# Mutational analysis of a nanobody against an Atopomonas YecA family protein

Target, a YecA family protein from Atopomonas: MSAAPYSALAELLAQVTPHVSPAELHGHLLGYLCAGIELDDATWLKAAGELLGQPQDVWPEALGMAMQGLRAMSAKELGEGEMAVVVLLPGDDMPLIERTRALGYWCQGFLAGFGLAGASLSLSEDAQEVLTDLAAIAQIGSEDSDTDEAEGDYMEVQEYLRVAPLLLFSEARRQLRQAQADSSQKTLH

Starting nanobody (VHH): QVQLVETGGGLVQPGGSLKLSCAASGSSLRLYPVGWYRQAPGKQRELVATMSILGVTNSEDSVKGRFTISRDNAKNTVYLQMNSLKPEDTAVYYCNADRRIGKNKDYWGQGTQVTVSS

The predicted pose of the binder on its target:
């Protein structure tokens, strides 16, 4: 995702709330989707309204359209078996401190969305480790920590965030398929 | 916890080839930067090749074009293909998985000996 989509969405969000960035919004969406449950537009827009603290009926029309586009694109990435997801972050021309904070905001959103949508999942040791790592990254965005970290450290975290959601998604989808198979077997008579 | 076990070392003549394997257990390597290091007798351990989480590779100049790092996430295994081997490549080769996100997680194998001699 290029810097232009980030900035455009940030402007739309600013018309509704000063408190939620595009990174947090996108993280929230991915957290919801990676729980493996299908997320239609109506359910997503309601969840987004709860995150923003403002229901859809007070949004600019362009924000609603952007929300639907973001869901459709992210769901398509997950459904097509991509090797890495796009993480919606400020462009590379932005100061490192801002980009690093956005990583934390993305993780905060992800944890909240995954927590809401994935409450019943049985998590493997690998999945629990991912959630612990995301929580650690989220603390960077909520504290005035080492914001002068080298560009290399930023890139390693960015690569992690592009792949880690896929591990969670794959596990959630496997559990859903197993639960459906078990239910079908129990109902065969 | 990641446990790493290297195999594939041995004695080979100059110009020969070997493929080293590093099998991981305990946790998936999919989310780790990985690498191969080597240590010759009397020398410090040196980096040979690395691969990022997204598969971006880098090799030291002395092995560039001859050694290729790869991984197979389905087998949870990292490889080092070594071609055109020279006596200077004689060393113990170590597999490494090093992720600094959250807790610093740095895992090493026990090493496998590669000996290149006529």

The site was largely helical, combining the acidic target residues D126, E129, D133, D153, E156 and E159 with a hydrophobic patch that included I137, V157, Y160 and V163. In the starting binder, CDR1 reached D126 and the surface around V163, CDR2 centred on E159, and CDR3 combined salt bridges with packing around Y160. Residues were numbered sequentially along each chain, without an antibody numbering scheme.

All structures were computer models, and all effects on binding were predicted from them rather than measured.

## Design 1: G26R, S52P and I101L

Bearing G26R, S52P and I101L, the binder was predicted to bind far less strongly than the starting design. Originally, G26 had no stable contact, S52 hydrogen-bonded to target E159, and I101 packed against target D133, I137, E156, V157 and Y160. The variant could not be placed reliably on the target. Proline removed the hydroxyl at position 52 and may have strained CDR2, but the effects of the three mutations could not be separated.

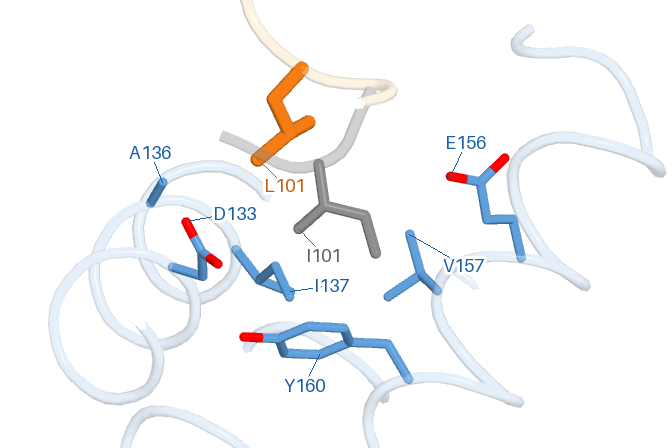
I101L overlaid on the earlier pose, with the old side chain in gray, the new one in orange and target residues, including I137, V157 and Y160, in blue. Here and below, any dashes link polar atoms that lie close in one sampled model; the text follows the consensus of the predictions, so the two can differ.

## Design 2: S52R

The binder with S52R underperformed the running best, still the starting design, by a wide predicted margin. Serine had hydrogen-bonded to target E159, whereas the arginine variant had no dependable binding mode. Arginine can in principle pair with glutamate, so the contacts did not explain the loss in this background.

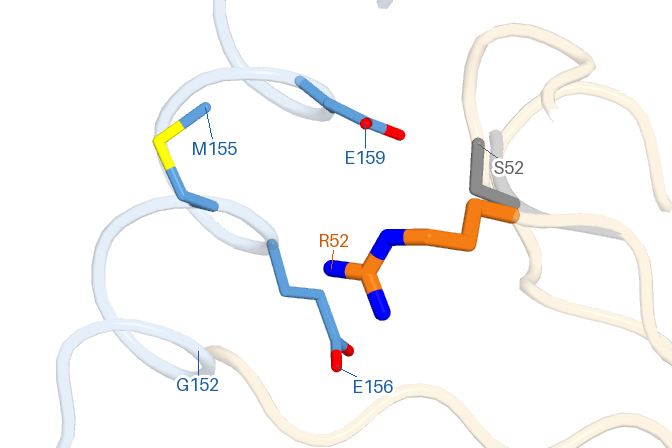
S52R overlaid on the earlier pose, beside target M155, E156 and E159.

## Design 3: L54R

Much weaker binding was computed for L54R. In CDR2, L54 had lain against target E159 and R162 while its backbone hydrogen-bonded to E159. No trustworthy complex emerged with arginine, possibly because it replaced a nonpolar contact with a positive charge next to target R162.

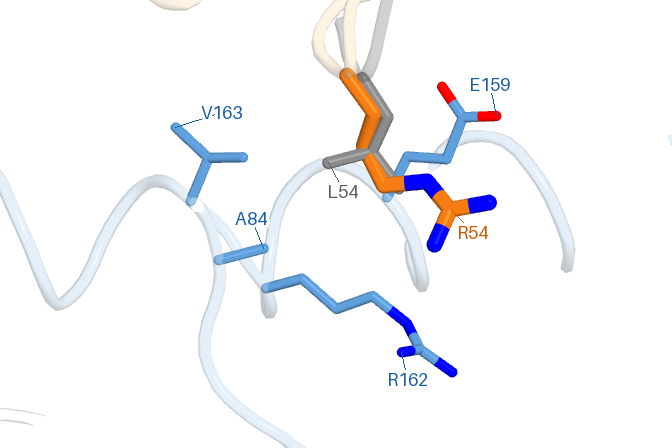
L54R with target A84, E159, R162 and V163.

## Design 4: I101K

Compared with the running best, I101K produced far looser predicted binding. The CDR3 isoleucine had rested on target I137, V157 and Y160, and the lysine variant's placement was uncertain. Although target D133 and E156 were close, a charged group was probably costly in this partly hydrophobic setting.

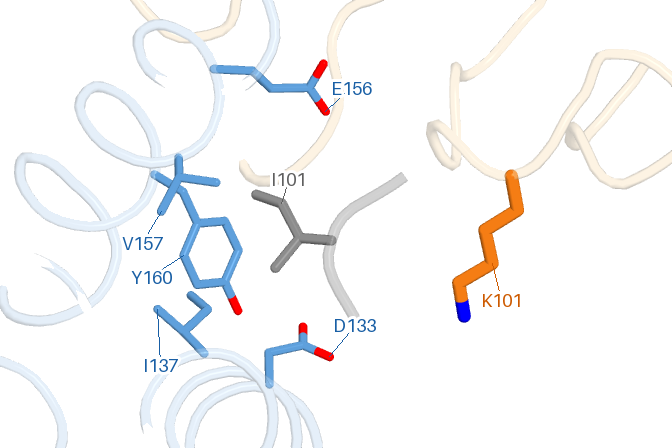
I101K superimposed on the earlier pose, among target D133, I137, E156, V157 and Y160.

## Design 5: S28T, L54V and K105A

When S28T, L54V and K105A were made, predicted recognition of the target deteriorated sharply. The backbones of S28 and L54 had hydrogen-bonded to target D126 and E159, respectively, and K105 had formed a salt bridge with target E129. The new contacts could not be established. Loss of the lysine's charge and the shorter reach of valine were both plausible causes. The starting design remained the running best.

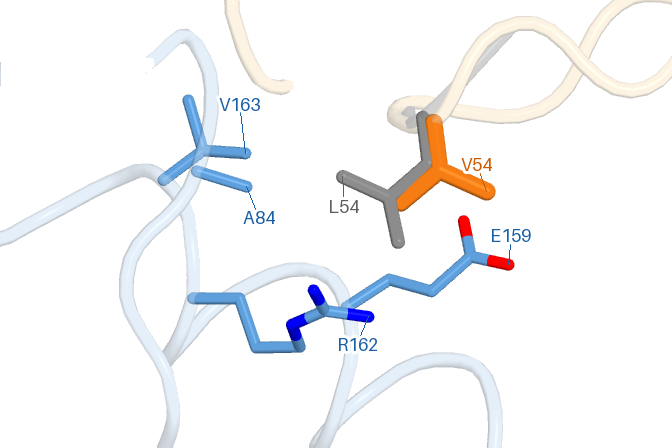
L54V overlaid on the earlier pose, near target E159, R162 and V163.

## Design 6: G102P and K103R

With G102P and K103R, predicted binding improved relative to the running best. G102 had only grazed target D133 and A136, whereas proline packed against both and against I137. K103 had lacked a stable partner, but arginine formed salt bridges with target E129 and D133, hydrogen-bonded to the E129 backbone and lay against T132. Nearby, binder I101 traded its packing on target D133 and I137 for D153, and binder R99 lost its salt bridge to E129.

Proline may have added nonpolar surface while stiffening CDR3, and arginine's broad guanidinium group suited the neighbouring acids. Neither mutation was tested alone, and both were carried forward.

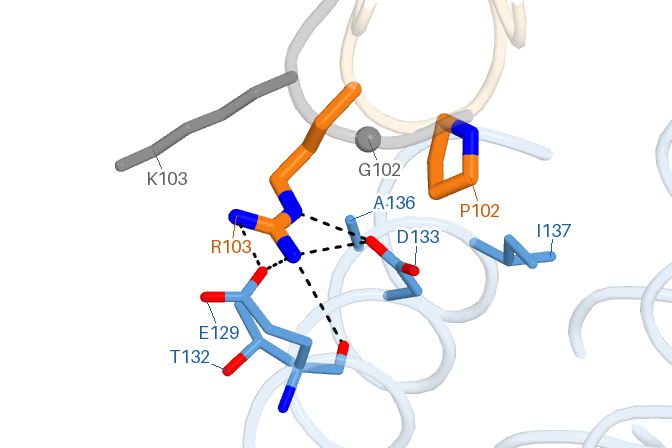
G102P and K103R with target E129, T132, D133, A136 and I137.

## Design 7: L54A

Bearing L54A, the binder was predicted to bind much less strongly than the new running best. Alanine still packed against target E159, but the contact with R162 and the backbone hydrogen bond to E159 were gone. Leucine's bulk therefore seemed both to cover the target and to position the CDR2 backbone.

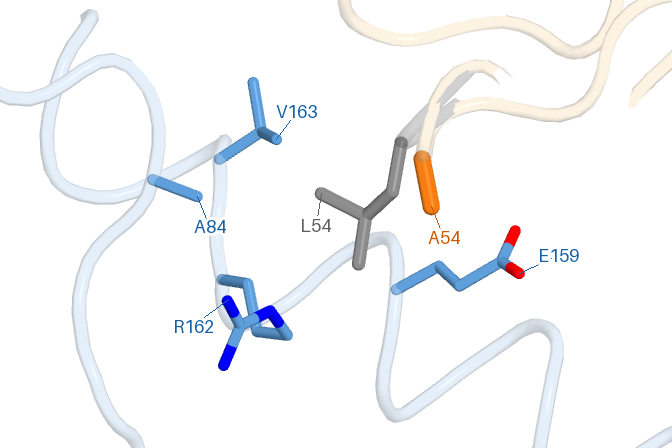
L54A beside target A84, E159, R162 and V163.

## Design 8: I53V and K105I

The binder with I53V and K105I fell far short of the running best in predicted binding. I53 had packed against target E159, Y160 and V163 and made a backbone hydrogen bond to E159; valine kept only the V163 contact. At position 105, the salt bridge to target E129 gave way to a glancing touch.

Binder Y32 gained a hydrogen bond to E129, but S52 and L54 lost theirs to E159, and R103 lost its packing on target T132. Either a loosened CDR2 or the missing charge could have contributed.

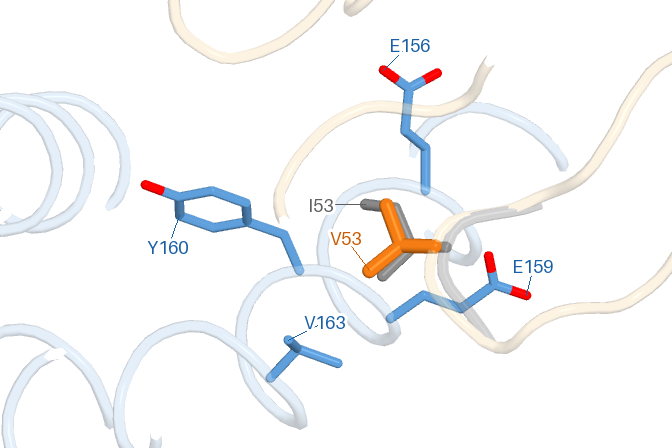
I53V with target E156, E159, Y160 and V163.

## Design 9: D98H

The computed result for D98H was far weaker binding. Binder D98 had made only marginal contact with target E156, and the histidine variant could not be positioned with confidence. Direct contacts did not account for the loss, although the aspartate may have supported the shape of CDR3.

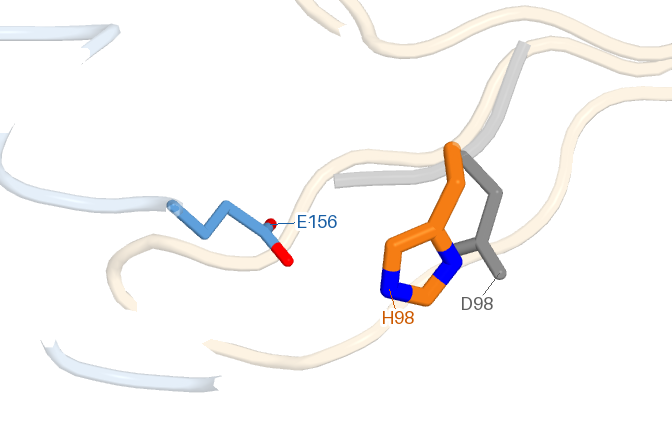
D98H superimposed on the earlier pose, near target E156.

## Design 10: S27G, P33T and S52I

Together, S27G, P33T and S52I produced much looser modelled binding than the running best. S27 and S52 had hydrogen-bonded to target D126 and E159, respectively, while P33 had brushed target E156. No reliable arrangement was found for the variant. Removing both hydroxyls or relaxing the proline's constraint on CDR1 might have been responsible.

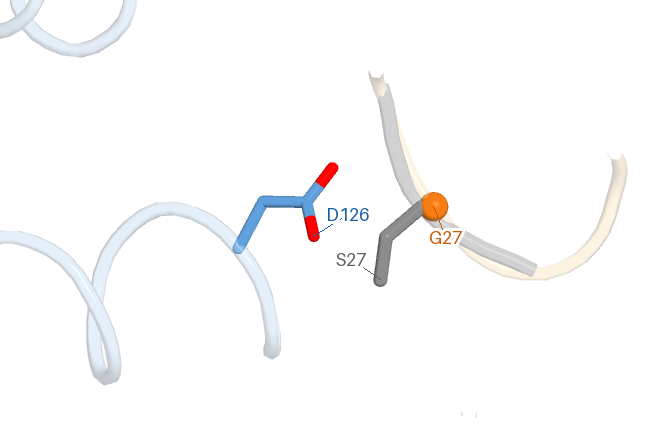
S27G overlaid on the earlier pose, beside target D126.

## Design 11: P33T, L54Y and R103Y

Once P33T, L54Y and R103Y were introduced, predicted recognition deteriorated greatly, and the binding mode became uncertain. P33 had contributed little direct contact, but L54 had engaged target E159 and R162, and R103 had bridged target E129 and D133. Tyrosine could not supply those salt bridges and may have fitted poorly at position 54, though no single cause was isolated.

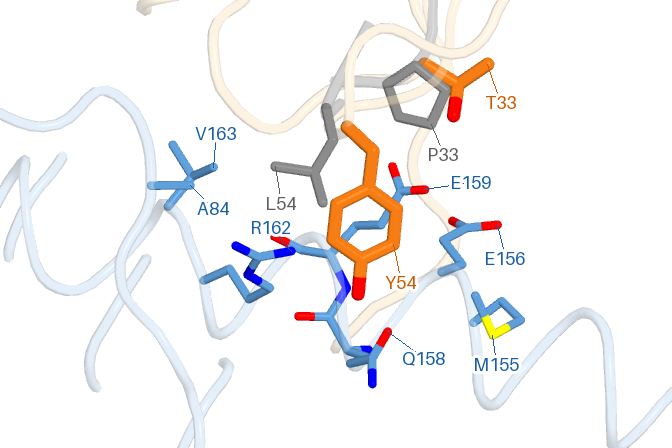
L54Y and P33T overlaid on the earlier pose, with target residues including E156, E159 and R162.

## Design 12: R99S

For R99S, predicted binding deteriorated steeply relative to the running best. R99 had formed a salt bridge with target D133 and packed against Y160, whereas the variant yielded no credible complex. Serine has neither the charge nor the length of arginine, so this single mutation suggested that one or both were important here.

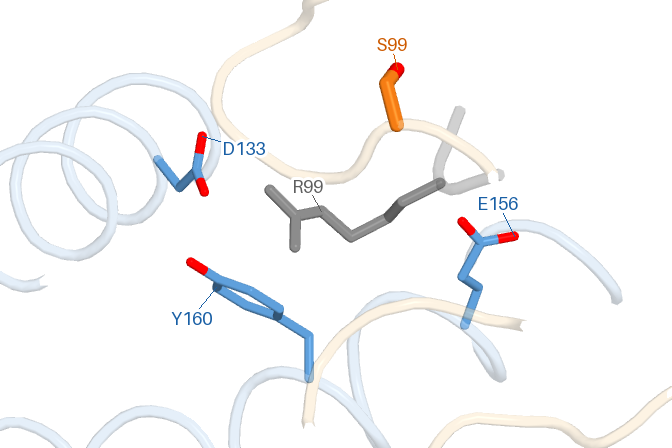
R99S superimposed on the earlier pose, with target D133, E156 and Y160.

## Design 13: K105N

Carrying K105N, the binder was expected to bind less strongly. Lysine had paired with target E129, but asparagine found no lasting partner. Binder S27 also lost its hydrogen bond to target D126, and binder R103 its packing on T132. The decline was milder than for R99S, suggesting a useful but less central salt bridge.

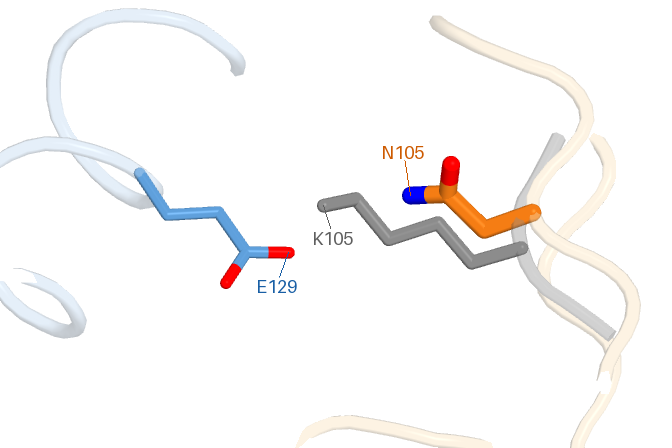
K105N beside target E129.

## Design 14: L54Y and R99M

The binder with L54Y and R99M heavily underperformed the running best in the predictions. L54 had packed against target E159 and R162, and R99 had engaged target D133 and Y160; their replacements could not be located reliably. Methionine kept much of arginine's length without its charge, so the result was consistent with a need for the D133 salt bridge, although the tyrosine could also have been responsible.

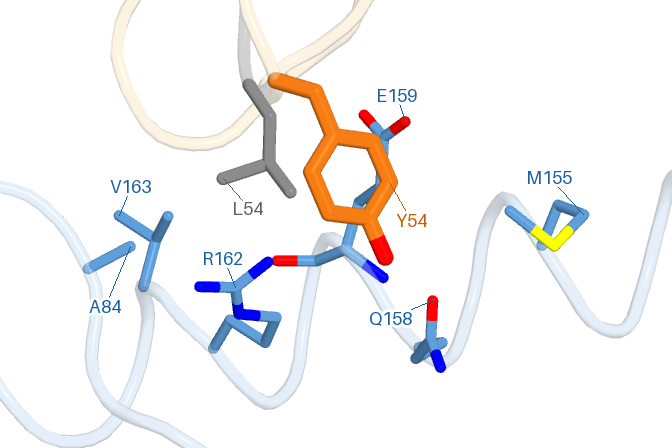
L54Y overlaid on the earlier pose, near target M155, Q158, E159 and R162.

## Design 15: S52R

Tighter binding was computed for S52R, now made alongside P102 and R103. Serine's hydrogen bond to target E159 became a salt bridge with added packing, and binder R99 gained contact with target E156. Charge complementarity probably helped, and S52R was carried forward.

The same mutation had been strongly unfavourable in design 2. Its effect thus depended on the CDR3 sequence, though the contacts did not reveal why.

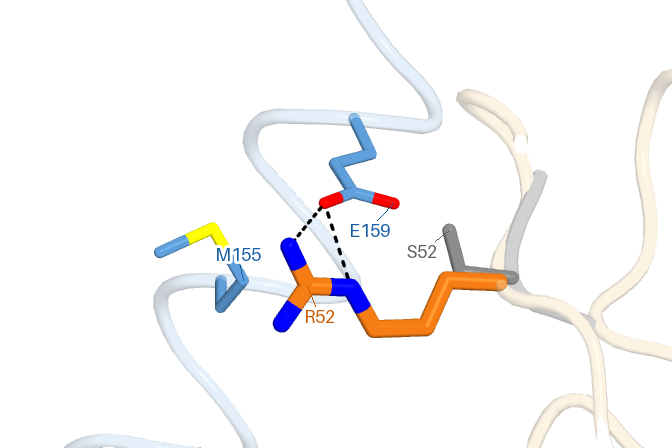
S52R with target M155 and E159.

## Design 16: S28N, R99L and I101L

Against the updated running best, S28N, R99L and I101L produced far looser predicted binding. S28 had lightly touched target D126 and L167, and I101 had packed against target D153 and V157. R99 had paired with target D133 while resting on E156 and Y160. The variant's interface was unresolved. Loss of that arginine was a likely cause, given the result for R99S.

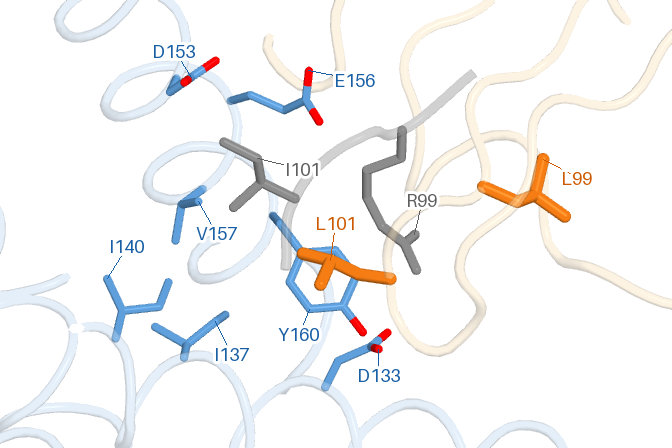
I101L and R99L overlaid on the earlier pose, with target residues including D133, D153, V157 and Y160.

## Design 17: S28N, R30P and I101L

When S28N, R30P and I101L were made, predicted recognition improved. Where serine had made only slight contact, N28 packed against target D126 and hydrogen-bonded to its backbone. P30, like the arginine before it, merely skimmed target V163. L101 kept the packing on target D153 and V157 but lost the backbone hydrogen bond to E156.

Elsewhere, binder S27 gained a backbone hydrogen bond to target D126, P102 exchanged target A136 for Y160, R103 picked up A136, and R99 lost its packing on E156. A better CDR1 grip on D126 may have underlain the gain, but no mutation was isolated. Because design 16 shared S28N and I101L, the comparison further implicated R99L there. All three mutations were kept.

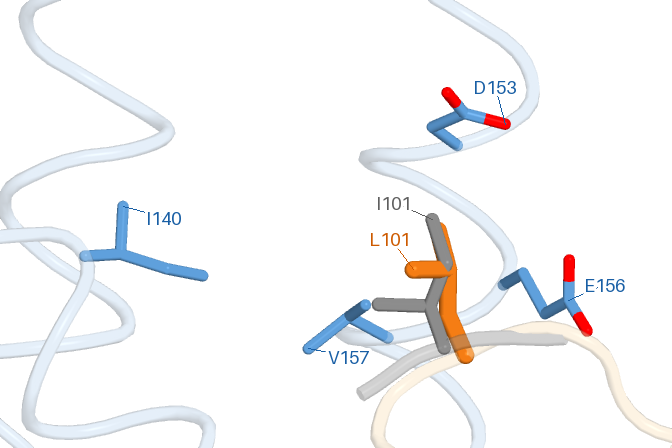
I101L among target I140, D153, E156 and V157.

## Final design and target preferences

Design 17 was the best overall. It carried S28N, R30P, S52R, I101L, G102P and K103R, had a confidently modelled interface, and was predicted to bind far better than the starting nanobody.

Final sequence: QVQLVETGGGLVQPGGSLKLSCAASGSNLPLYPVGWYRQAPGKQRELVATMRILGVTNSEDSVKGRFTISRDNAKNTVYLQMNSLKPEDTAVYYCNADRRLPRNKDYWGQGTQVTVSS

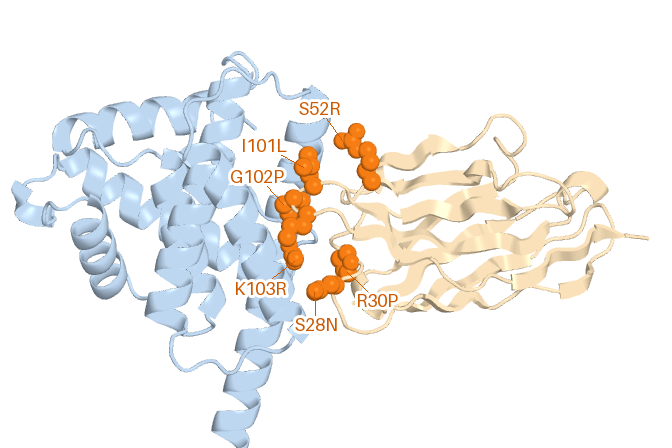
The whole final complex, with the target in pale blue, the binder in pale orange and side chains that differ from the start as orange spheres.

The predictions favoured long, positively charged binder side chains aligned with particular target acids: R99 with D133, R100 with D153, R103 with E129 and D133, and K105 with E129. R52 paired favourably with E159 once P102 and R103 were present. At target D126, the preferred design used the small polar residues S27 and N28 for hydrogen bonding.

Nonpolar binder residues carried the rest of the modelled interface. L31 and I53 covered target Y160 and V163, L54 lay against R162, leucine or isoleucine at 101 met V157, and P102 packed against I137 and Y160. The backbones of I53 and L54 also anchored CDR2 to target E159.

Despite the site's acidity, the predictions disfavoured positive charge at binder positions 54 and 101. They also argued against shortening L54, removing the charge at 99 or 105, and replacing D98 with histidine. Overall, they favoured a binder that kept its hydrophobic packing intact and placed basic residues where they could reach the surrounding carboxylates.